Substitutions in a nanobody against a bacterial copper-binding protein

A methionine sits in the middle of this site, with residues from every CDR of the nanobody gathered around it. It belongs to a copper-binding protein from Pseudomonadota, on a surface where a methionine-rich stretch adjoins strands bearing charged side chains.

The target sequence is MKKMIVLIAALTLSAPLYAQPAAPAAAAASVMSDGVVRKIDTSTNKITLKHGPIANLDMPGMTMVFRVVSPTLLNNVKVGDTVKFRVEKINGAMTVMDIQPVK

The starting nanobody is EVQLVESGGGLVQPGRSLTLSCAASGFISGTHADGWYRQAPGKQRELVAAIASGYTNYIDSVRGRFTISRDNAKNSIYLQMNSLRPEDTALYYCAREVYYIGTLTSYAYWGQGTQVTVSS

Predicted starting complex, target first:
Amino acid sequence: MKKMIVLIAALTLSAPLYAQPAAPAAAAASVMSDGVVRKIDTSTNKITLKHGPIANLDMPGMTMVFRVVSPTLLNNVKVGDTVKFRVEKINGAMTVMDIQPVK
Amino acid sequence: EVQLVESGGGLVQPGRSLTLSCAASGFISGTHADGWYRQAPGKQRELVAAIASGYTNYIDSVRGRFTISRDNAKNSIYLQMNSLRPEDTALYYCAREVYYIGTLTSYAYWGQGTQVTVSS
């Protein structure tokens, strides 16, 4: 039992089966980027972020104005917050799909 | 150290155009993003336009009227401002954010600003 399990586990551990590559189909959904909130515009539902690299868009660090997918996302953050966020290009517009402060 | 010097501001009538130029000098290691910011009397400094490696971005009030560009060989950043309006009146600053590769960590360099006044 134990030695059979150890042999199977050793082979499976030495075979990088669970060291799987990031699932390509979910790469965009799992990609969170880092930023700092510079401005919030509730009248246009937009947020200005100074951000680091955004891997799913191959975008370098910069300061950029983003749409938000839902106005309620703006309630979770304030100017000066360090955040993690996810962005997608929706109908040609850079759109924040999720955003949360990092304490 | 990076130095930024803006030029091209002035007094113009509504509907006219101006080109702002920003000459950057000094050593840069890592990646950088460049931008134009403005500060109107009694208001906070706001982003106007930004450019980095294949990406440009504008605030809504200038989209379609202003164009940011840069010439890396000349280490210069430009803002073409068309169809100027009185509400574009502000002190315009060039800025360069230099990022450590792969991080949010950056240092920003600012110019002294160039005044744009749109008035009849």
């Amino acid at each position: 039992m134990k030695k059979m399990i150890v042999l199977i586990a050793a082979l499976t551990l030495s075979a990088p089966l669970y060291a799987q590559p990031a699932a390509p189909a979910a790469a965009a959904a799992s990609v969170m980027s880092d930023g700092v909130v510079r401005k919030i515009d509730t009248s246009t539902n937009k947020i200005t972020l100074k951000h680091g690299p955004i891997a799913n868009l191959d975008m370098p660090g910069m300061t950029m104005v983003f749409r938000v997918v839902s106005p309620t996302l703006l309630n979770n953050v304030k100017v000066g917050d360090t955040v993690k966020f996810r962005v997608e290009k929706i109908n040609g517009a850079m759109t924040v799909m999720d955003i949360q402060p990092v304490k | 150290e990076v130095q930024l010097v803006e030029s091209g501001g002035g007094l113009v009538q509504p509907g006219r155009s101006l080109t702002l130029s920003c000459a950057a000098s000094g050593f840069i290691s890592g990646t950088h993003a460049d931008g134009w910011y403005r500060q109107a009397p009694g208001k906070q400094r706001e982003l106007v336009a930004a450019i980095a490696s294949g990406y440009t971005n504008y605030i809504d009030s200038v989209r379609g009227r202003f164009t940011i560009s840069r010439d890396n060989a000349k280490n210069s950043i430009y803002l073409q401002m068309n169809s100027l309006r009185p509400e574009d009146t502000a002190l315009y600053y060039c800025a360069r954010e230099v990022y450590y590769i792969g991080t949010l960590t950056s240092y920003a360099y600012w110019g002294q600003g160039t005044q744009v006044t749109v008035s009849s």

The structures and binding changes here are computed, not measured, and reflect how a model judges each variant's interface. Numbering is sequential along each chain and follows no antibody scheme.

That methionine is target M62, and at the start binder A33, A52 and Y99 lie against it. Binder Y55 and N57 cover the neighbouring methionines, L104 rests on the patch around target G35 and H51, and E97 and S106 hydrogen-bond to target T63 and K50, respectively. Each mutant is built on the best design so far, the incumbent, and compared with it.

The first mutant combines S to G at position 53 in CDR2 with I to G at position 101 in CDR3. The predicted hold on the target is tighter. Binder S53 leans on target P60, which the glycine only grazes, while position 101 has no lasting contact in either form. Binder L104 gains contact with target V36 and a backbone hydrogen bond to K50 but leaves G52, and binder Y55 comes off target P60. The glycines may let the loops settle more comfortably, though neither can be credited alone. Both are carried forward.

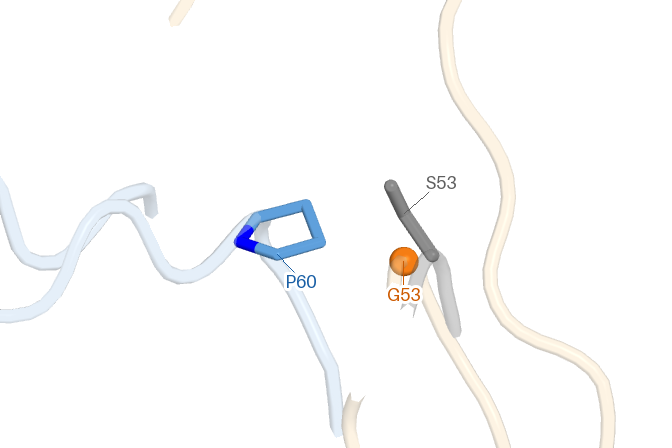
S to G at position 53 beside target P60, with the old side chain gray, the new one orange and target residues blue. Here and below, any dashes link polar atoms that lie close in one sampled model; only those that persist from model to model count as bonds in the text.

G to S at position 54 on the binder leaves predicted binding about level with the incumbent. Neither residue at this CDR2 position engages the target steadily, and binder L104 slips off target V36 at no evident cost. A small side chain seems tolerable here, but the incumbent keeps G54.

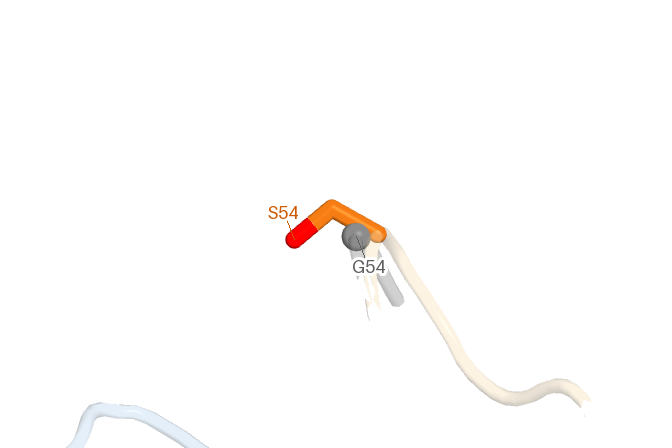
G to S at position 54, with no target residue near enough to draw.

With Y to P at position 100, the binder is predicted to grip the target better. This CDR3 position makes no steady contact before or after, so the effect is probably indirect. Binder E97 adds a hydrogen bond to the backbone of target T63, while binder Y99 gives up its contact with target K50. Proline restricts the backbone and may hold the loop in a useful shape. This mutant becomes the incumbent.

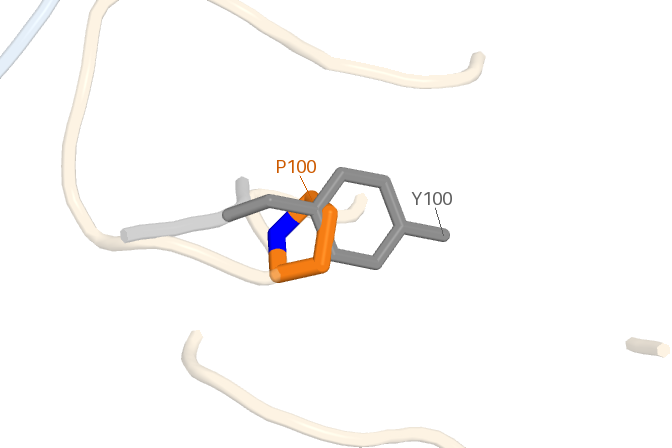
Y to P at position 100, with no target residue close enough to show.

In the model, Y to N at position 55 appears to compromise binding severely. The tyrosine in CDR2 lies against target M59 and M94 and hydrogen-bonds to the backbone of L57. The mutant has no reliable placement on the target, so its contacts are unknown. Asparagine can form hydrogen bonds, but it probably lacks both the reach and the broad nonpolar face that suits methionines.

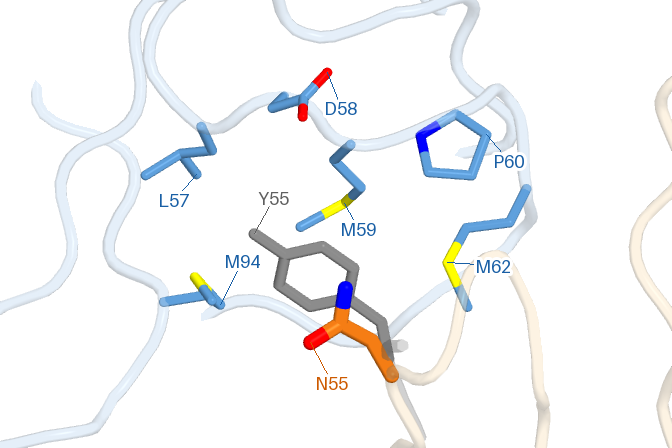
Y to N at position 55, laid onto the incumbent's pose near target L57, M59 and M94.

What happens to predicted binding with Y to V at position 99 is that it falls sharply. In the incumbent, this CDR3 tyrosine covers target G61 and M62 and hydrogen-bonds to the M62 backbone. With valine, the model cannot settle on a binding arrangement. A short, branched side chain with no hydroxyl presumably replaces neither the flat ring nor its polar tip.

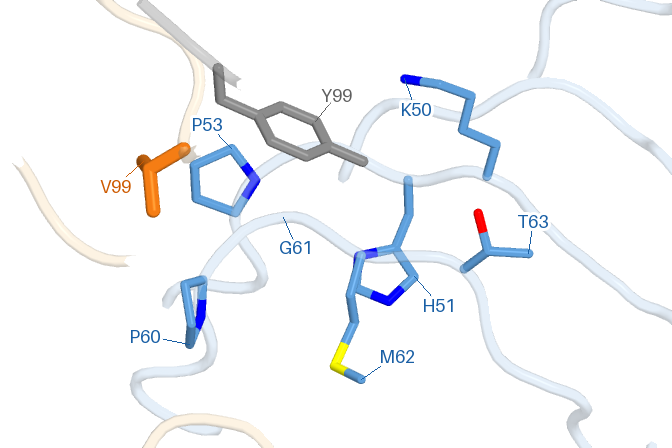
Y to V at position 99, with target residues including G61, M62 and T63.

The binder bearing Y to R at position 55 is expected to stick far worse than the incumbent. No trustworthy pose emerges to show what becomes of the contacts with target L57, M59 and M94. Arginine is long and can donate hydrogen bonds, but its charge and flexibility are likely a poor substitute for an aromatic ring among methionines.

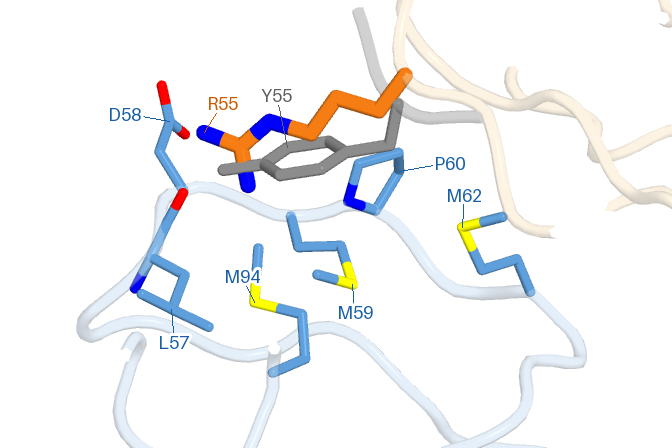
Y to R at position 55, overlaid on the incumbent's pose beside target L57, M59 and M94.

The next mutant pairs A to Q at position 33 in CDR1 with T to H at position 103 in CDR3. The computed hold is looser. Binder Q33 keeps alanine's contact with target M62 and adds a hydrogen bond to the T63 backbone, while H103, like the threonine, only brushes target G52 and P53. Binder E97 loses its hydrogen bonds to target T63 and pairs with K50, which binder Y99 also touches again. The salt bridge from binder E46 to target K39 disappears. Glutamine may displace E97 from its partner, but the effects of the two substitutions cannot be separated.

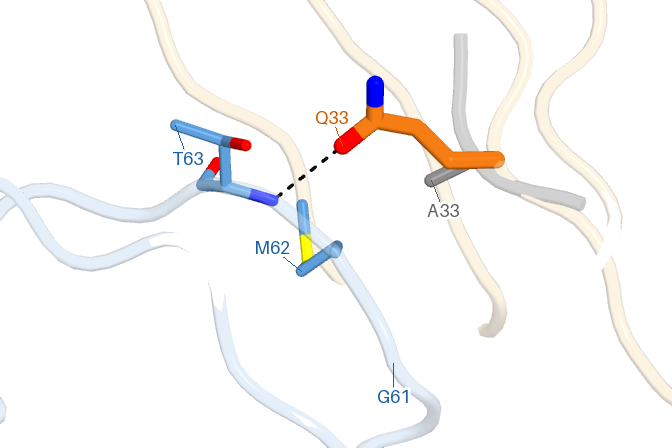
A to Q at position 33, with target G61, M62 and T63.

S to K at position 106 on the binder sends predicted binding far below the incumbent's. The CDR3 serine hydrogen-bonds to target K50, and the lysine mutant cannot be placed with confidence. A long, positive side chain near target K50 and R38 plausibly brings both crowding and repulsion.

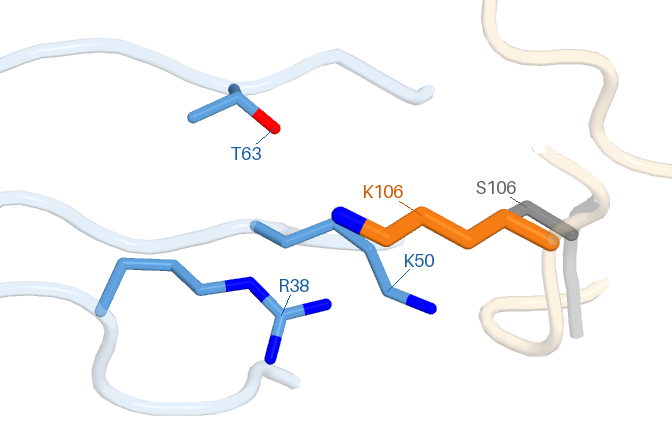
S to K at position 106, laid onto the incumbent's pose with target R38, K50 and T63.

With I to F at position 51, the modelled grip is much worse. This CDR2 isoleucine hardly reaches target M62, and the mutant yields no dependable pose, so direct contacts do not explain the loss. The larger ring may disturb the nanobody's own packing beneath the loop.

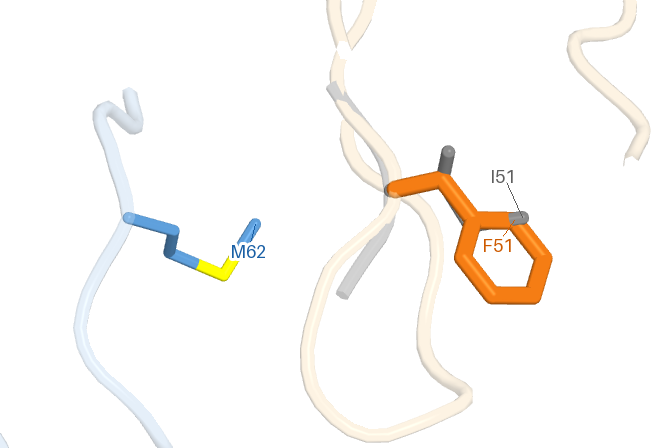
I to F at position 51, overlaid on the incumbent's pose near target M62.

According to the prediction, S to T at position 106 appears to damage binding badly. Threonine retains the hydrogen bond to target K50, but the surroundings change. Binder E97 trades its hydrogen bonds to target T63 for a salt bridge with K50, binder L104 leaves target V36, and binder Y55 gains contact with target M62. The extra methyl group may be enough to reseat CDR3, so even a conservative substitution that keeps its own contact can be costly.

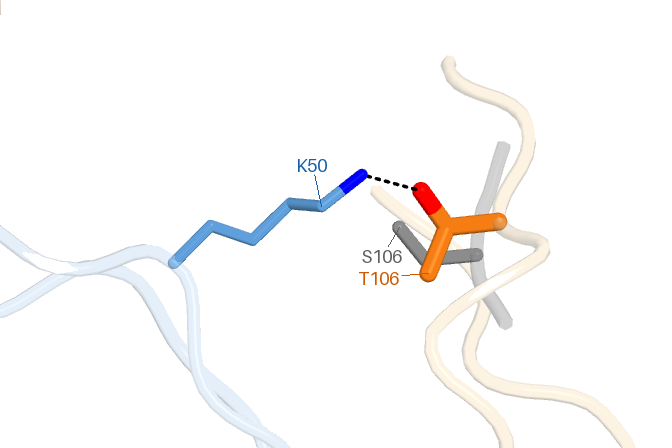
S to T at position 106 beside target K50.

With T to L at position 103, what happens to computed binding is a steep drop. The threonine only skims target G52 and P53, and the leucine mutant has no convincing placement. The contacts offer little explanation, though threonine may help shape the turn leading into binder L104.

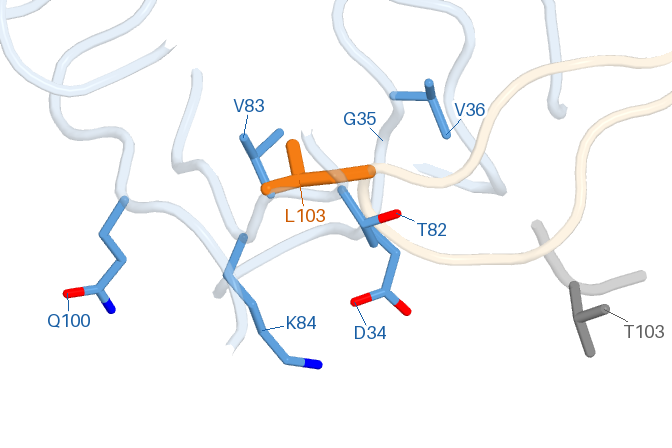
T to L at position 103, laid onto the incumbent's pose with target residues including D34, V36 and K84.

The binder bearing Y to F at position 55 is predicted to stick worse than the incumbent. Phenylalanine stays against target M59 and M94 and also meets D58 and P60, but without the hydroxyl it loses the hydrogen bond to the L57 backbone. Binder E97 also loses its bond to the backbone of target T63. The penalty is milder than with asparagine or arginine, which suggests that the ring does much of the work and the hydroxyl adds to it.

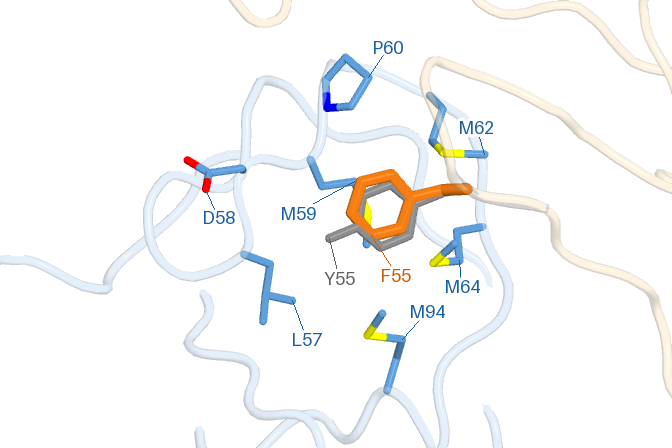
Y to F at position 55, with target residues including L57, D58, M59, P60 and M94.

Another mutant combines Y to M at position 55 with N to Y at position 57, both in CDR2. The predicted hold is far looser. Binder M55 touches target M59 and P60 but lacks tyrosine's links to L57 and M94. Binder Y57 preserves asparagine's contacts with target M64 and V65, including the backbone hydrogen bond. Elsewhere, binder E46 loses its salt bridge to target K39, and binder D60 and Y99 no longer nestle against target K46 and M62, respectively. The result fits the other substitutions at 55, although position 57 may contribute.

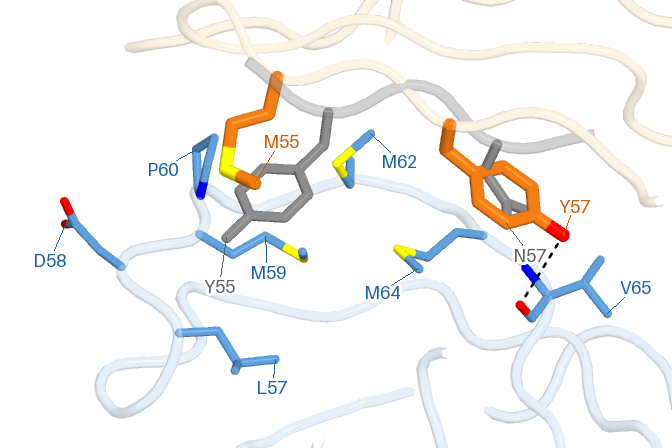
Y to M at position 55 and N to Y at position 57, with target residues including M59, P60, M64 and V65.

G to V at position 102 on the binder puts modelled binding far below the incumbent's. Either residue at this CDR3 position makes only glancing contact with target P53, but the mutant sits differently on the target. Binder E46 loses its salt bridge to target K39, and binder E97 its bond to the backbone of target T63. The loop may need a backbone shape that glycine adopts easily and valine resists.

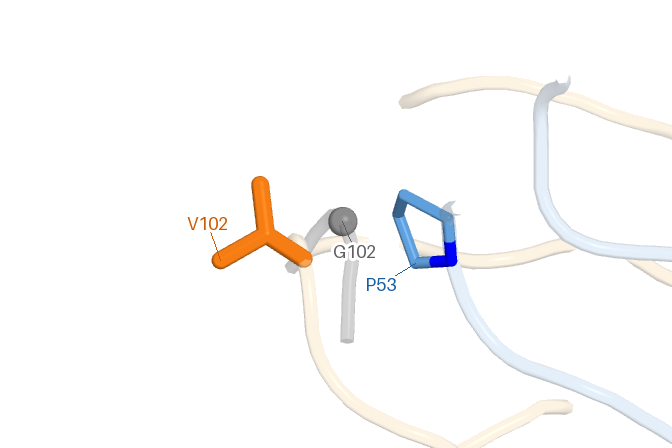
G to V at position 102 next to target P53.

With L to H at position 104, the binder is expected to grip the target worse. Leucine lies across target D34, G35, V36, K50 and H51. Histidine covers the same patch and hydrogen-bonds to D34 through its side chain and backbone, but the backbone bond to K50 goes, as does the one from binder E97 to the backbone of target T63. The new polar contacts may not repay the cost of taking histidine out of water.

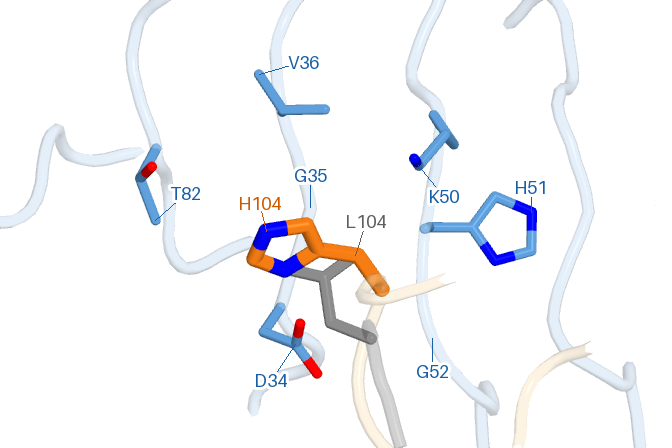
L to H at position 104, with target residues including D34, G35, V36, K50 and H51.

In the model, A to E at position 108 appears to boost binding. The alanine, late in CDR3, has no steady partner, whereas glutamate forms a salt bridge with target R38. Binder D60 sits less snugly against target K46 but keeps its salt bridge there. Pairing with a previously unused positive charge is the likely source of the gain, and this mutant becomes the incumbent.

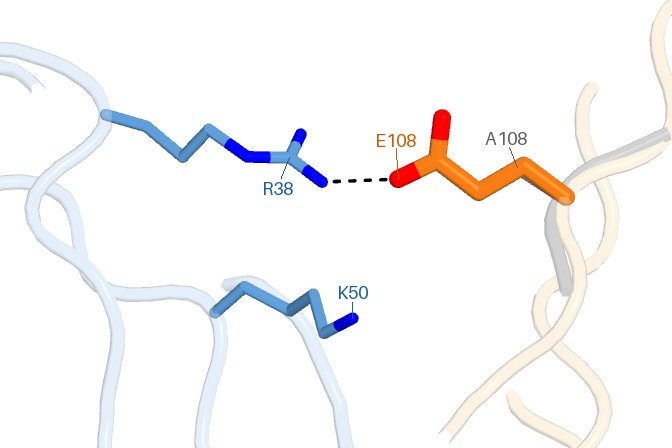
A to E at position 108, with target R38 and K50.

What happens to predicted binding with S to G at position 106 is that it goes down. Glycine gives up the hydrogen bond to target K50 and makes no steady contact of its own. Binder Y99 and E108 take up K50, through packing and a salt bridge, and binder Y55 regains target P60, yet these do not make up the difference. Since threonine and lysine cost more, extra bulk here seems worse than a missing hydroxyl.

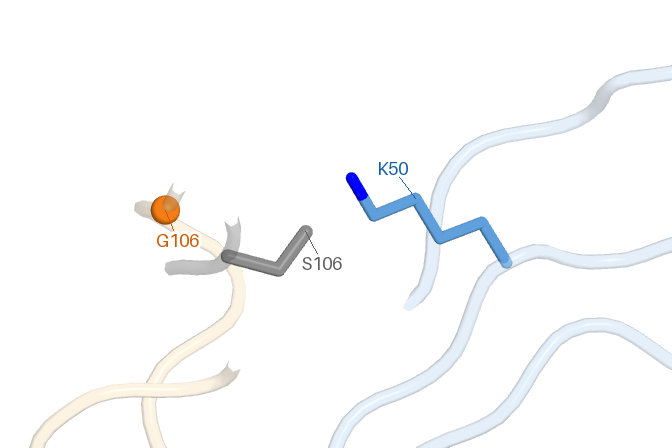
S to G at position 106 beside target K50.

The binder bearing L to D at position 104 and S to K at position 106 is predicted to stick far worse than the incumbent. Aspartate loses leucine's whole patch, perhaps because it is repelled by target D34 and costly to bury. Lysine lies against target K50 without serine's hydrogen bond, while binder E97 and E108 also close in on K50, the latter forming a salt bridge. Lysine alone is already very damaging in an earlier background, so aspartate's share is uncertain.

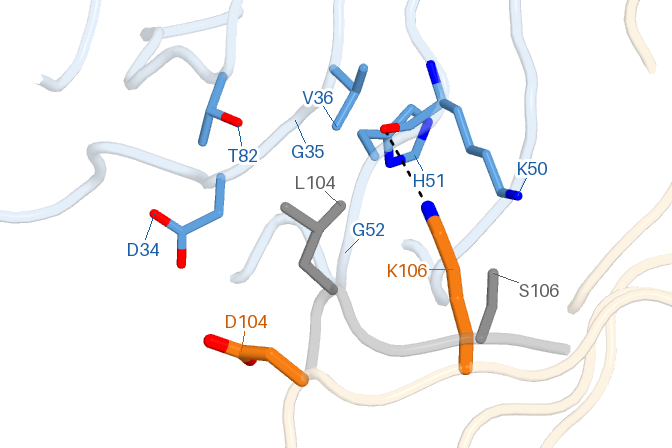
L to D at position 104 and S to K at position 106, with target residues including D34, V36, K50 and H51.

The best design overall carries S to G at position 53, Y to P at position 100, I to G at position 101 and A to E at position 108. Its predicted binding is far better than that of the start, and its interface is modelled with confidence.

Its sequence is EVQLVESGGGLVQPGRSLTLSCAASGFISGTHADGWYRQAPGKQRELVAAIAGGYTNYIDSVRGRFTISRDNAKNSIYLQMNSLRPEDTALYYCAREVYPGGTLTSYEYWGQGTQVTVSS

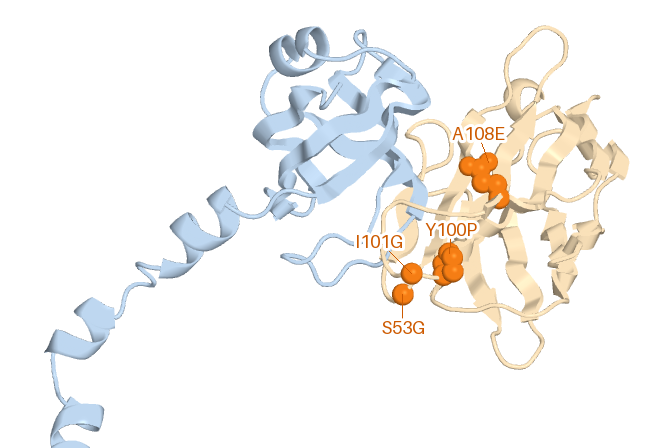
The whole final complex, with the target pale blue, the binder pale orange and the side chains that differ from the start as orange spheres.

The predictions favor a binder that covers this target's methionines while hydrogen-bonding to the backbone beside them. That means tyrosine at binder position 55 for target L57, M59 and M94, and tyrosine at 99 for target G61 and M62. Alanines at 33 and 52 also meet target M62, and binder N57 and L47 lie along target T63 to V65, though none of these is tested alone. Nor is binder E97, but its bond to the backbone of target T63 is missing in several poorer mutants. Toward the charged strands, the model prefers a nonpolar leucine at 104, a small serine at 106 for target K50, and glutamate at 108 for target R38.

Loop shape seems to matter too, with proline favored at binder position 100, glycine at 102, and the glycines at 53 and 101 as a pair. The predictions argue against replacing either contact tyrosine, putting a polar residue at 104, or adding bulk or positive charge at 106. They also disfavor larger side chains at 51, 102 and 103, even though those positions scarcely reach the target.